# A nanobody against a hydrogenase maturation protease

The surface we are looking at is made of two helices and an adjoining loop on a hydrogenase maturation protease from Candidatus Kryptonia. It offers a patch of nonpolar side chains, bordered by arginines and lysines, and our binder, a nanobody, lies across it. Every structure here is computed, and every statement about binding comes from calculation rather than experiment.

The target sequence, possibly a single domain of the protein: MKGNREKNFLIVGVGNVFRGDDAVGILIARFLKRCFKENVKIIGVETSFDELIQFFGDYDLIIFIDAIKSGEKPGKIYRLKFGVDKIPAQLEFFSTHSVGLIEYIEIAKALGKLPKELIIYGIVGKDFDVGSSISSEVRVSCKEIIREILSEIGA

The starting nanobody: QVQLQESGGGLVQPGGSLRLSCAASGRSVDDDPMSWFRQAPGKEREFVATAIFRNGRTFYADSVQGRFTVSRDNAKNTVYLQMNSLKPEDTAVYYCAIHDIDLDDLDADYWGQGTQVTVSS

The two are predicted to dock like this:
Amino acid sequence: MKGNREKNFLIVGVGNVFRGDDAVGILIARFLKRCFKENVKIIGVETSFDELIQFFGDYDLIIFIDAIKSGEKPGKIYRLKFGVDKIPAQLEFFSTHSVGLIEYIEIAKALGKLPKELIIYGIVGKDFDVGSSISSEVRVSCKEIIREILSEIGA
Amino acid sequence: QVQLQESGGGLVQPGGSLRLSCAASGRSVDDDPMSWFRQAPGKEREFVATAIFRNGRTFYADSVQGRFTVSRDNAKNTVYLQMNSLKPEDTAVYYCAIHDIDLDDLDADYWGQGTQVTVSS
């Protein structure tokens, strides 16, 4: 009899800790690591997904957390289920050199490596300058996202 | 400031039960995630459970799922770990922690001093 296994989660915080609100994904990942240590797979990604993309299919649920640029009110939260919700084209997610977060996910799809469920939490940032700290609006949204993630993965 | 004090540890036979308490001061147990960790001699600190009392969610390590339950008493600002069907492998010092959600993540966690649980025939 099958179907009673525990869900396998991956949480990926995306960003750059040295660039203001672009730090949010990494900071949320660090917080969650303190709550669970190695019991839940949690990683921070500051450069690229190249090594990770082939393992996306090993998970029941992947949650990405990323700061976005959109011109909208700082701190606005998007919760987007990939393949279900339409991702607005004007949203500018994490991008390294030549490949952005959404493009990495589309590559994983083309390789047949998507998890059963993939959720992206996007937070509209205010300030992305080198040396800037997290803005107050974005910090409030970090708390809300952390609580949402804990609800997603809790019993 | 924030202080946590564990109690309720002791010696118990396999199959027995214990209830650990974690009394908190300086911060409400409802405001931040609350965790139990344990450490056996010569081993790394191991995750046991995390609770988010504001929304009623709990998360347990596979090794304790179904045997341990986290609860709280808001009037006493105290978190409990009910441990049933105890095994020798559960022998450890048990710690409670508050994970401050408001962090720049450098000074986040508040830890108690621990309470010893020994499961032995």

Residues are numbered sequentially along each chain, without an antibody numbering scheme. At the outset, the nanobody's CDR3 lies over the target's Phe31 and reaches its Arg34 and Arg139, while CDR2 covers the target's Phe36, Leu150 and Ser151. We compare each mutant with the reference, the best design up to that point.

## 1. S35R

S35R is predicted to bind far more weakly than the starting design. The binder's Ser35, in CDR1, only grazes the target's Cys35, and with arginine there the model finds no reliable binding arrangement. A long, charged side chain probably has too little room.

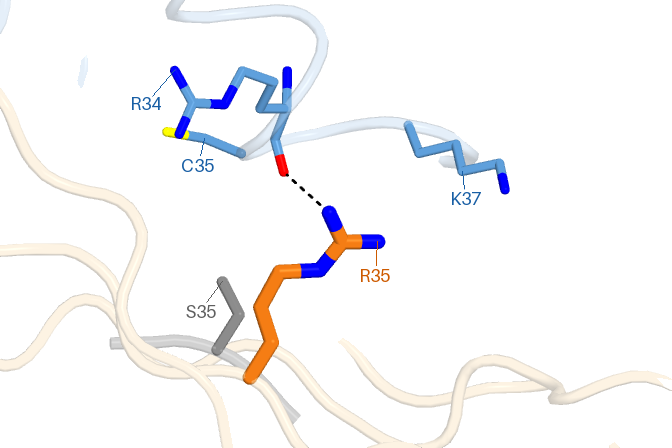
Close-up of S35R near the target's Arg34, Cys35 and Lys37, with the old side chain gray, the new one orange and target residues blue. Here and below, any dashes link polar atoms that lie close in one sampled model; the description keeps to bonds found in a majority of the models.

## 2. S35T

The mutation S35T ranks worse. Threonine keeps serine's hydroxyl and adds just a methyl group beside the target's Cys35, yet the placement of the nanobody again becomes uncertain. This suggests that the position tolerates very little extra bulk.

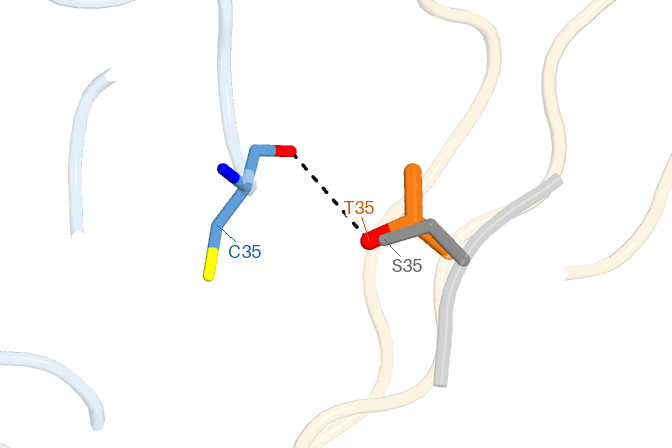
Close-up of S35T with the target's Cys35.

## 3. H99Y

H99Y is a much poorer predicted binder. The binder's His99, in CDR3, rests against the target's Phe31 and Cys35. The mutant gives no trustworthy complex to inspect, so we can only infer that tyrosine's larger ring outgrows the space.

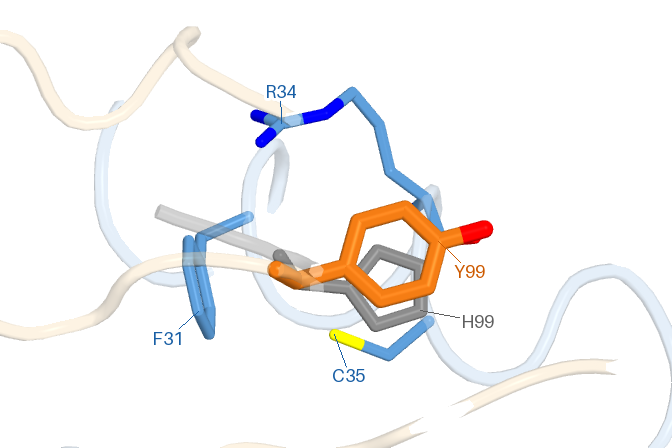
Close-up of H99Y with the target's Phe31, Arg34 and Cys35.

## 4. D100P

With D100P, predicted binding is essentially unchanged, and we keep the reference. Aspartate and proline at this CDR3 position both merely brush the target's Phe31 and Arg34. The binder's Asp102 loses contact with the target's Lys143, at no evident cost.

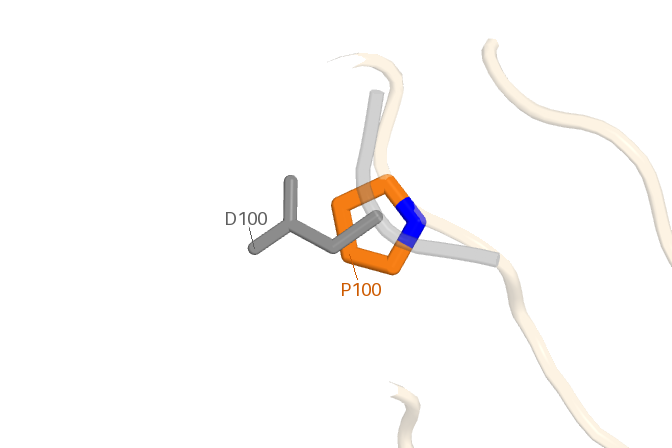
Close-up of D100P, with no target residue near enough to be drawn.

## 5. P33A

P33A is predicted to weaken binding sharply. The binder's Pro33, in CDR1, sits against the target's Phe31 and Leu150, bridging the two helices. With alanine, the complex cannot be placed with confidence. Proline likely supplies both nonpolar surface and a stiff backbone.

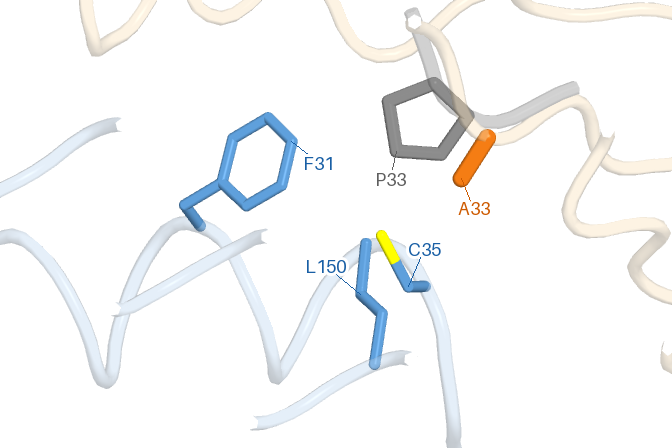
Close-up of P33A with the target's Phe31, Cys35 and Leu150.

## 6. S35I+H99F

The double mutant S35I+H99F ranks far worse. It enlarges two binder residues that lie next to the target's Cys35, and no dependable arrangement emerges. We cannot divide the blame, but crowding would fit the earlier mutants at both positions.

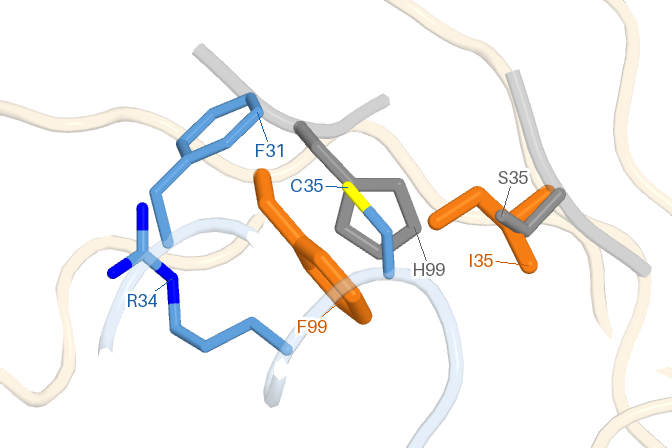
Close-up of S35I+H99F, laid onto the earlier design's pose, with the target's Phe31, Arg34 and Cys35.

## 7. L103S

L103S is a better predicted binder and becomes the reference. Leucine and serine at this CDR3 position both make only glancing contact with the target's Arg139, so the changes show up elsewhere. The binder's Leu106 now meets the target's Ile28 and Phe31, and its Phe47 reaches the target's Cys35, while its Ile101 leaves the target's Arg147. Perhaps the small, polar serine lets the loop settle differently.

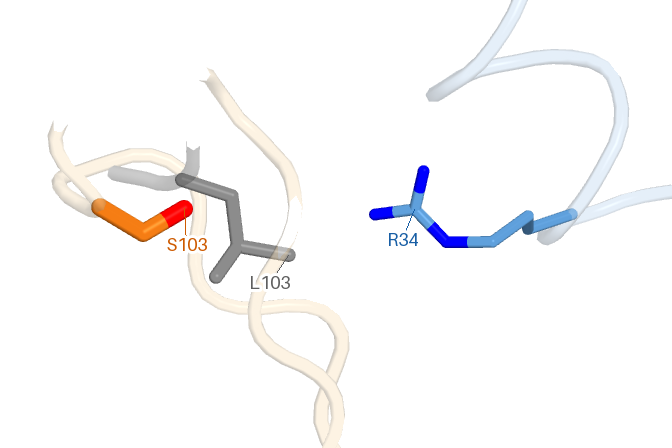
Close-up of L103S with the target's Arg34.

## 8. D100V

D100V is predicted to bind more weakly, so the reference stands. Valine, like aspartate, hardly reaches the target's Phe31, but the binder's Leu106 loses its contacts with the target's Ile28 and Cys142. Since proline was tolerated, the missing charge is an unlikely explanation. Valine's branching near the backbone may instead disturb the loop.

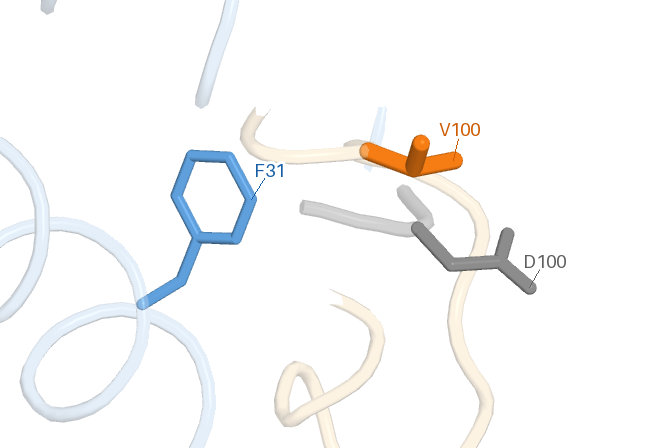
Close-up of D100V with the target's Phe31.

## 9. N55Y

N55Y is predicted to strengthen binding, and we carry it forward alongside L103S. In CDR2, asparagine only skims the target's Arg147 and Ser151, whereas tyrosine lies against its Leu150 and Ser151. The ring plausibly covers helix surface that asparagine cannot reach.

Around it, the binder's Thr50 and Ile52 gain contact with the target's Cys35 and Phe36, respectively, and the binder's Arg57 hydrogen-bonds to the backbone of the target's Ile153. The framework's Phe47 gives up several contacts.

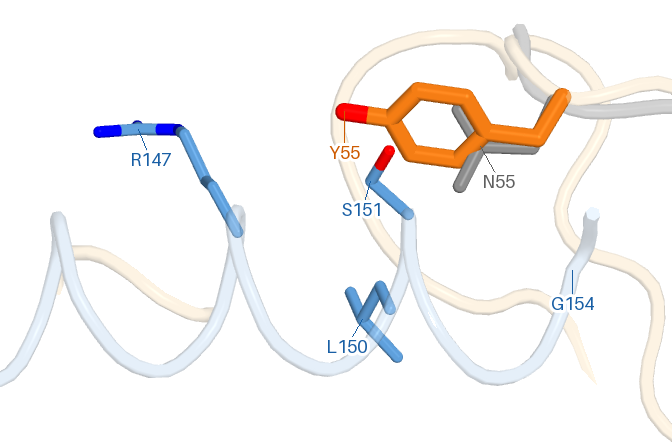
Close-up of N55Y, with the old binder laid onto the new pose, showing the target's Arg147, Leu150, Ser151 and Gly154.

## 10. L106D

L106D ranks much worse. The binder's Leu106, in CDR3, nestles among the target's Leu27, Ile28, Phe31 and Ile146. Aspartate keeps the backbone hydrogen bond to the target's Arg34 but loses all that packing, and distant hydrogen bonds from the binder's Arg57 and Asp62 go too. A carboxylate is presumably a poor match for so greasy a patch.

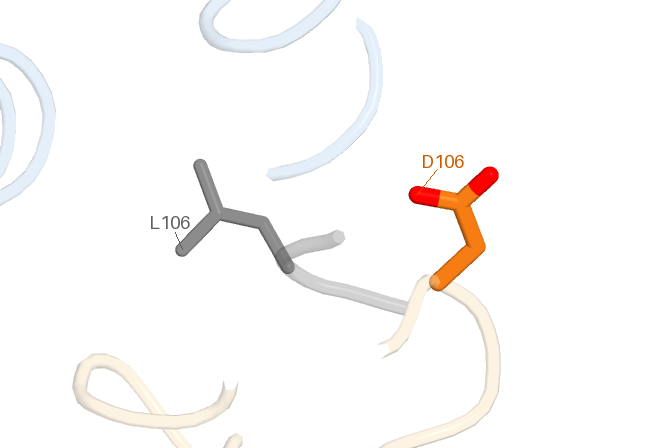
Close-up of L106D, with the old binder laid onto the new pose and no target residue near enough to be drawn.

## 11. I101F

I101F is a poorer predicted binder. Isoleucine in CDR3 touches the target's Phe31, Lys143, Ile146 and Arg147. Phenylalanine keeps Phe31 and Ile146 but trades the other partners for the target's Leu27, Ile28 and Cys142. Meanwhile the binder's Leu106 loses the target's Ile28, so the ring may be competing for space that its neighbor already fills well.

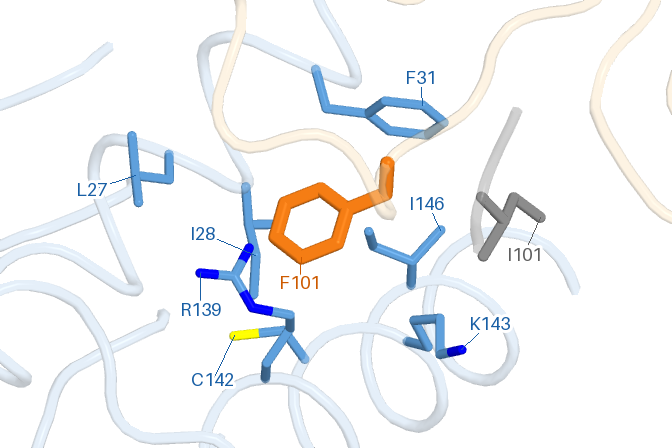
Close-up of I101F with the target's Leu27, Ile28, Phe31, Arg139, Cys142, Lys143 and Ile146.

## 12. T50W

T50W is predicted to bind far more weakly. The binder's Thr50, in CDR2, contacts the target's Cys35 and Phe36 and hydrogen-bonds to that cysteine's backbone. Tryptophan keeps the packing and extends to the target's Leu150, but the hydrogen bond disappears, as does the contact between the binder's Ile52 and the target's Phe36. Added bulk seems a poor exchange for a well-placed hydroxyl.

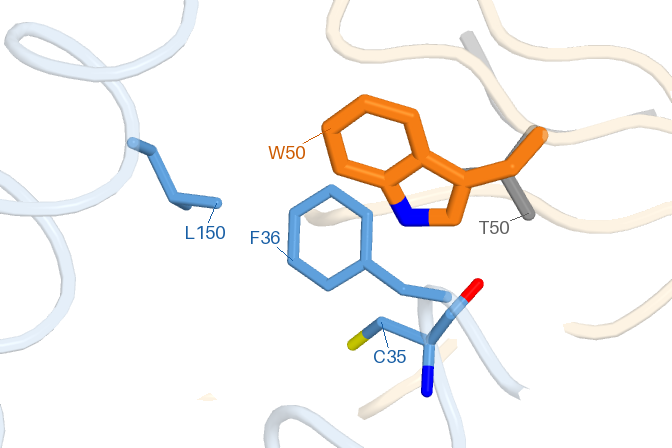
Close-up of T50W with the target's Cys35, Phe36 and Leu150.

## 13. F59Y+D104T

Together, F59Y+D104T are predicted to weaken binding. In CDR2, the new tyrosine stays on the target's Phe36 and gains packing and a backbone hydrogen bond at its Gly154, but leaves its Asn39 and Ile153. In CDR3, threonine only grazes the target's Arg139, with which Asp104 had both packing and a backbone hydrogen bond. The binder's Arg57, Tyr60 and Asp62 also lose hydrogen bonds. Either mutation, or both, could be responsible.

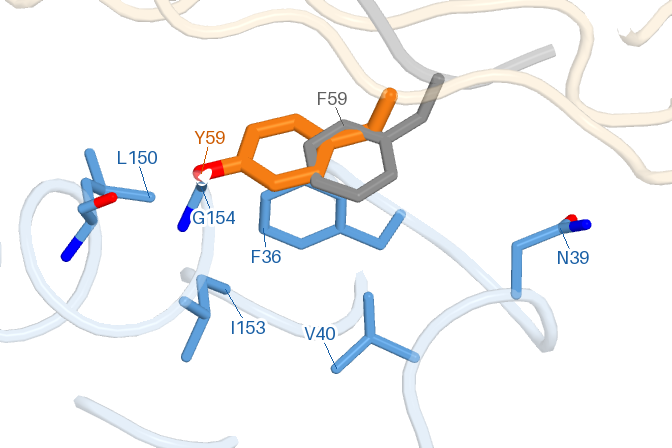
Close-up of F59Y with the target's Phe36, Asn39, Val40, Leu150, Ile153 and Gly154.

## 14. I52L

I52L ranks better and joins the reference. Both side chains at this CDR2 position lie against the target's Phe36 and Leu150, so the contacts do not explain the gain. Leucine branches farther from the backbone and may simply fit more comfortably.

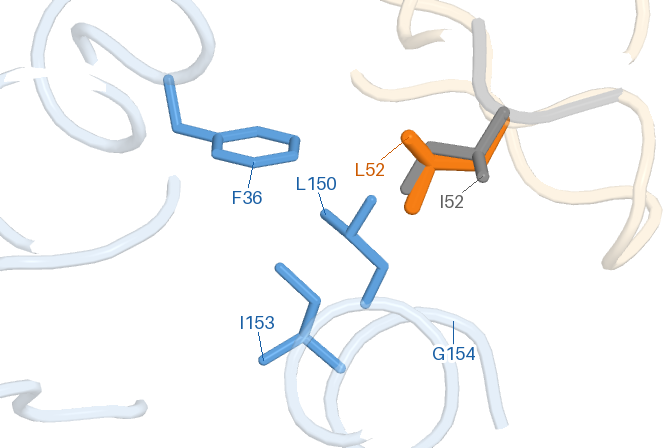
Close-up of I52L with the target's Phe36, Leu150, Ile153 and Gly154.

## 15. D100Y+A108I

D100Y+A108I is predicted to bind more tightly, and we keep both CDR3 mutations. Before and after, the binder's position 100 only brushes the target's Phe31, and its position 108 the target's Arg34. What is new is that the binder's Arg27 approaches the target's Arg147, a pairing of like charges that should not help. The contacts leave the gain unexplained, and neither mutation can be credited alone.

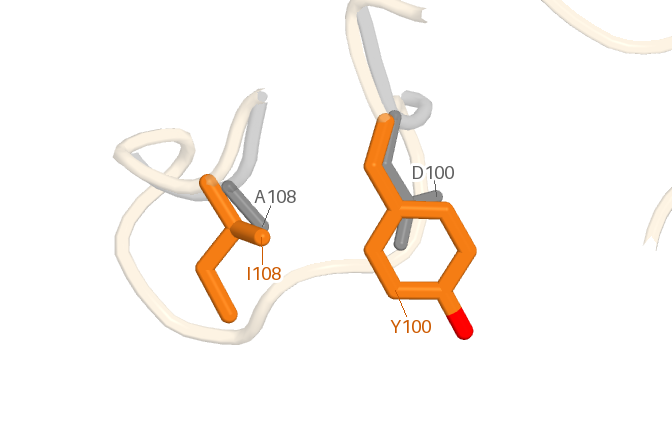
Close-up of D100Y+A108I, with no target residue near enough to be drawn.

## 16. Y55N

Y55N is a far poorer predicted binder, so tyrosine stays. In the reference, the binder's Tyr55 covers the target's Leu150 and Ser151 and hydrogen-bonds to the backbone of its Arg147. Asparagine retains only faint contact with that helix, and the binder's Leu52 loses the target's Phe36. New contacts from the binder's Asp31 and Phe47 evidently do not compensate. This reversal supports the idea that tyrosine's reach matters.

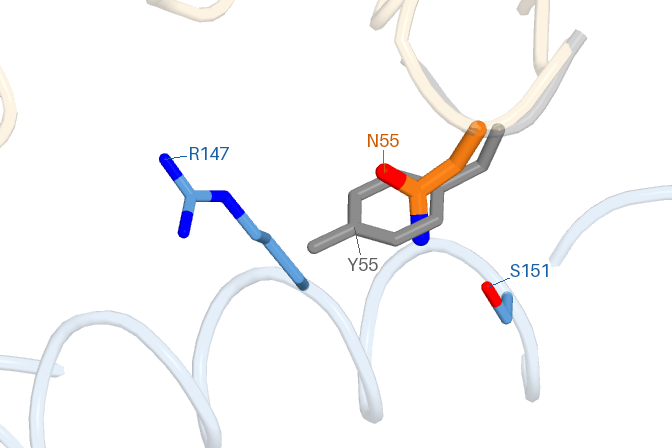
Close-up of Y55N, with the old binder laid onto the new pose, showing the target's Arg147 and Ser151.

## What this target wants

The best design overall carries I52L+N55Y+D100Y+L103S+A108I. It is predicted to bind far more tightly than the starting nanobody, with a confidently modelled interface.

Its sequence: QVQLQESGGGLVQPGGSLRLSCAASGRSVDDDPMSWFRQAPGKEREFVATALFRYGRTFYADSVQGRFTVSRDNAKNTVYLQMNSLKPEDTAVYYCAIHYIDSDDLDIDYWGQGTQVTVSS

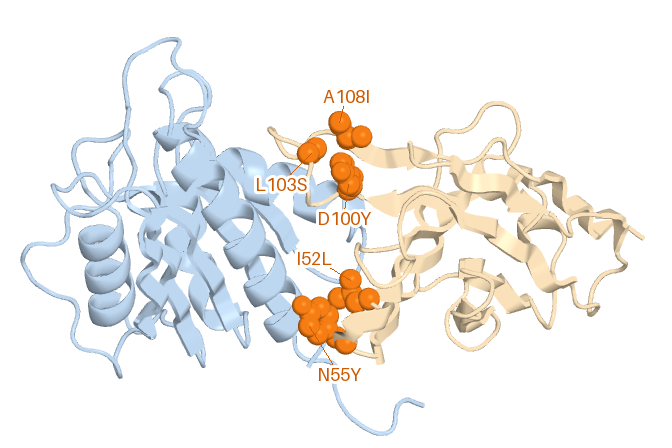
The whole final complex, with the target pale blue, the binder pale orange and the side chains that differ from the start as orange spheres.

The predictions favor a closely fitted nonpolar center. The binder's Ile101 and Leu106 cover the patch around the target's Phe31 and Ile146, while its Pro33, Leu52 and Tyr55 gather around the target's Leu150. Position 55 does better with tyrosine's ring than with asparagine. Beside the target's Cys35, the preference is for compact binder residues: Ser35, His99 and the hydrogen-bonding Thr50.

At the rim, the modelled complex pairs the binder's Asp102, Asp105 and Asp109 with the target's Arg147, Arg139 and Arg34, respectively, although none of these salt bridges is tested by mutation here. Away from close contact, the predictions favor serine over leucine at binder position 103, and Tyr100 with Ile108 as a pair.

They argue against enlarging binder positions 35, 50, 99 or 101, trimming Pro33, placing valine at 100, putting an acid at 106, or combining F59Y with D104T. On this surface, added bulk appears to pay where it covers open helix, and to cost where the fit is already snug.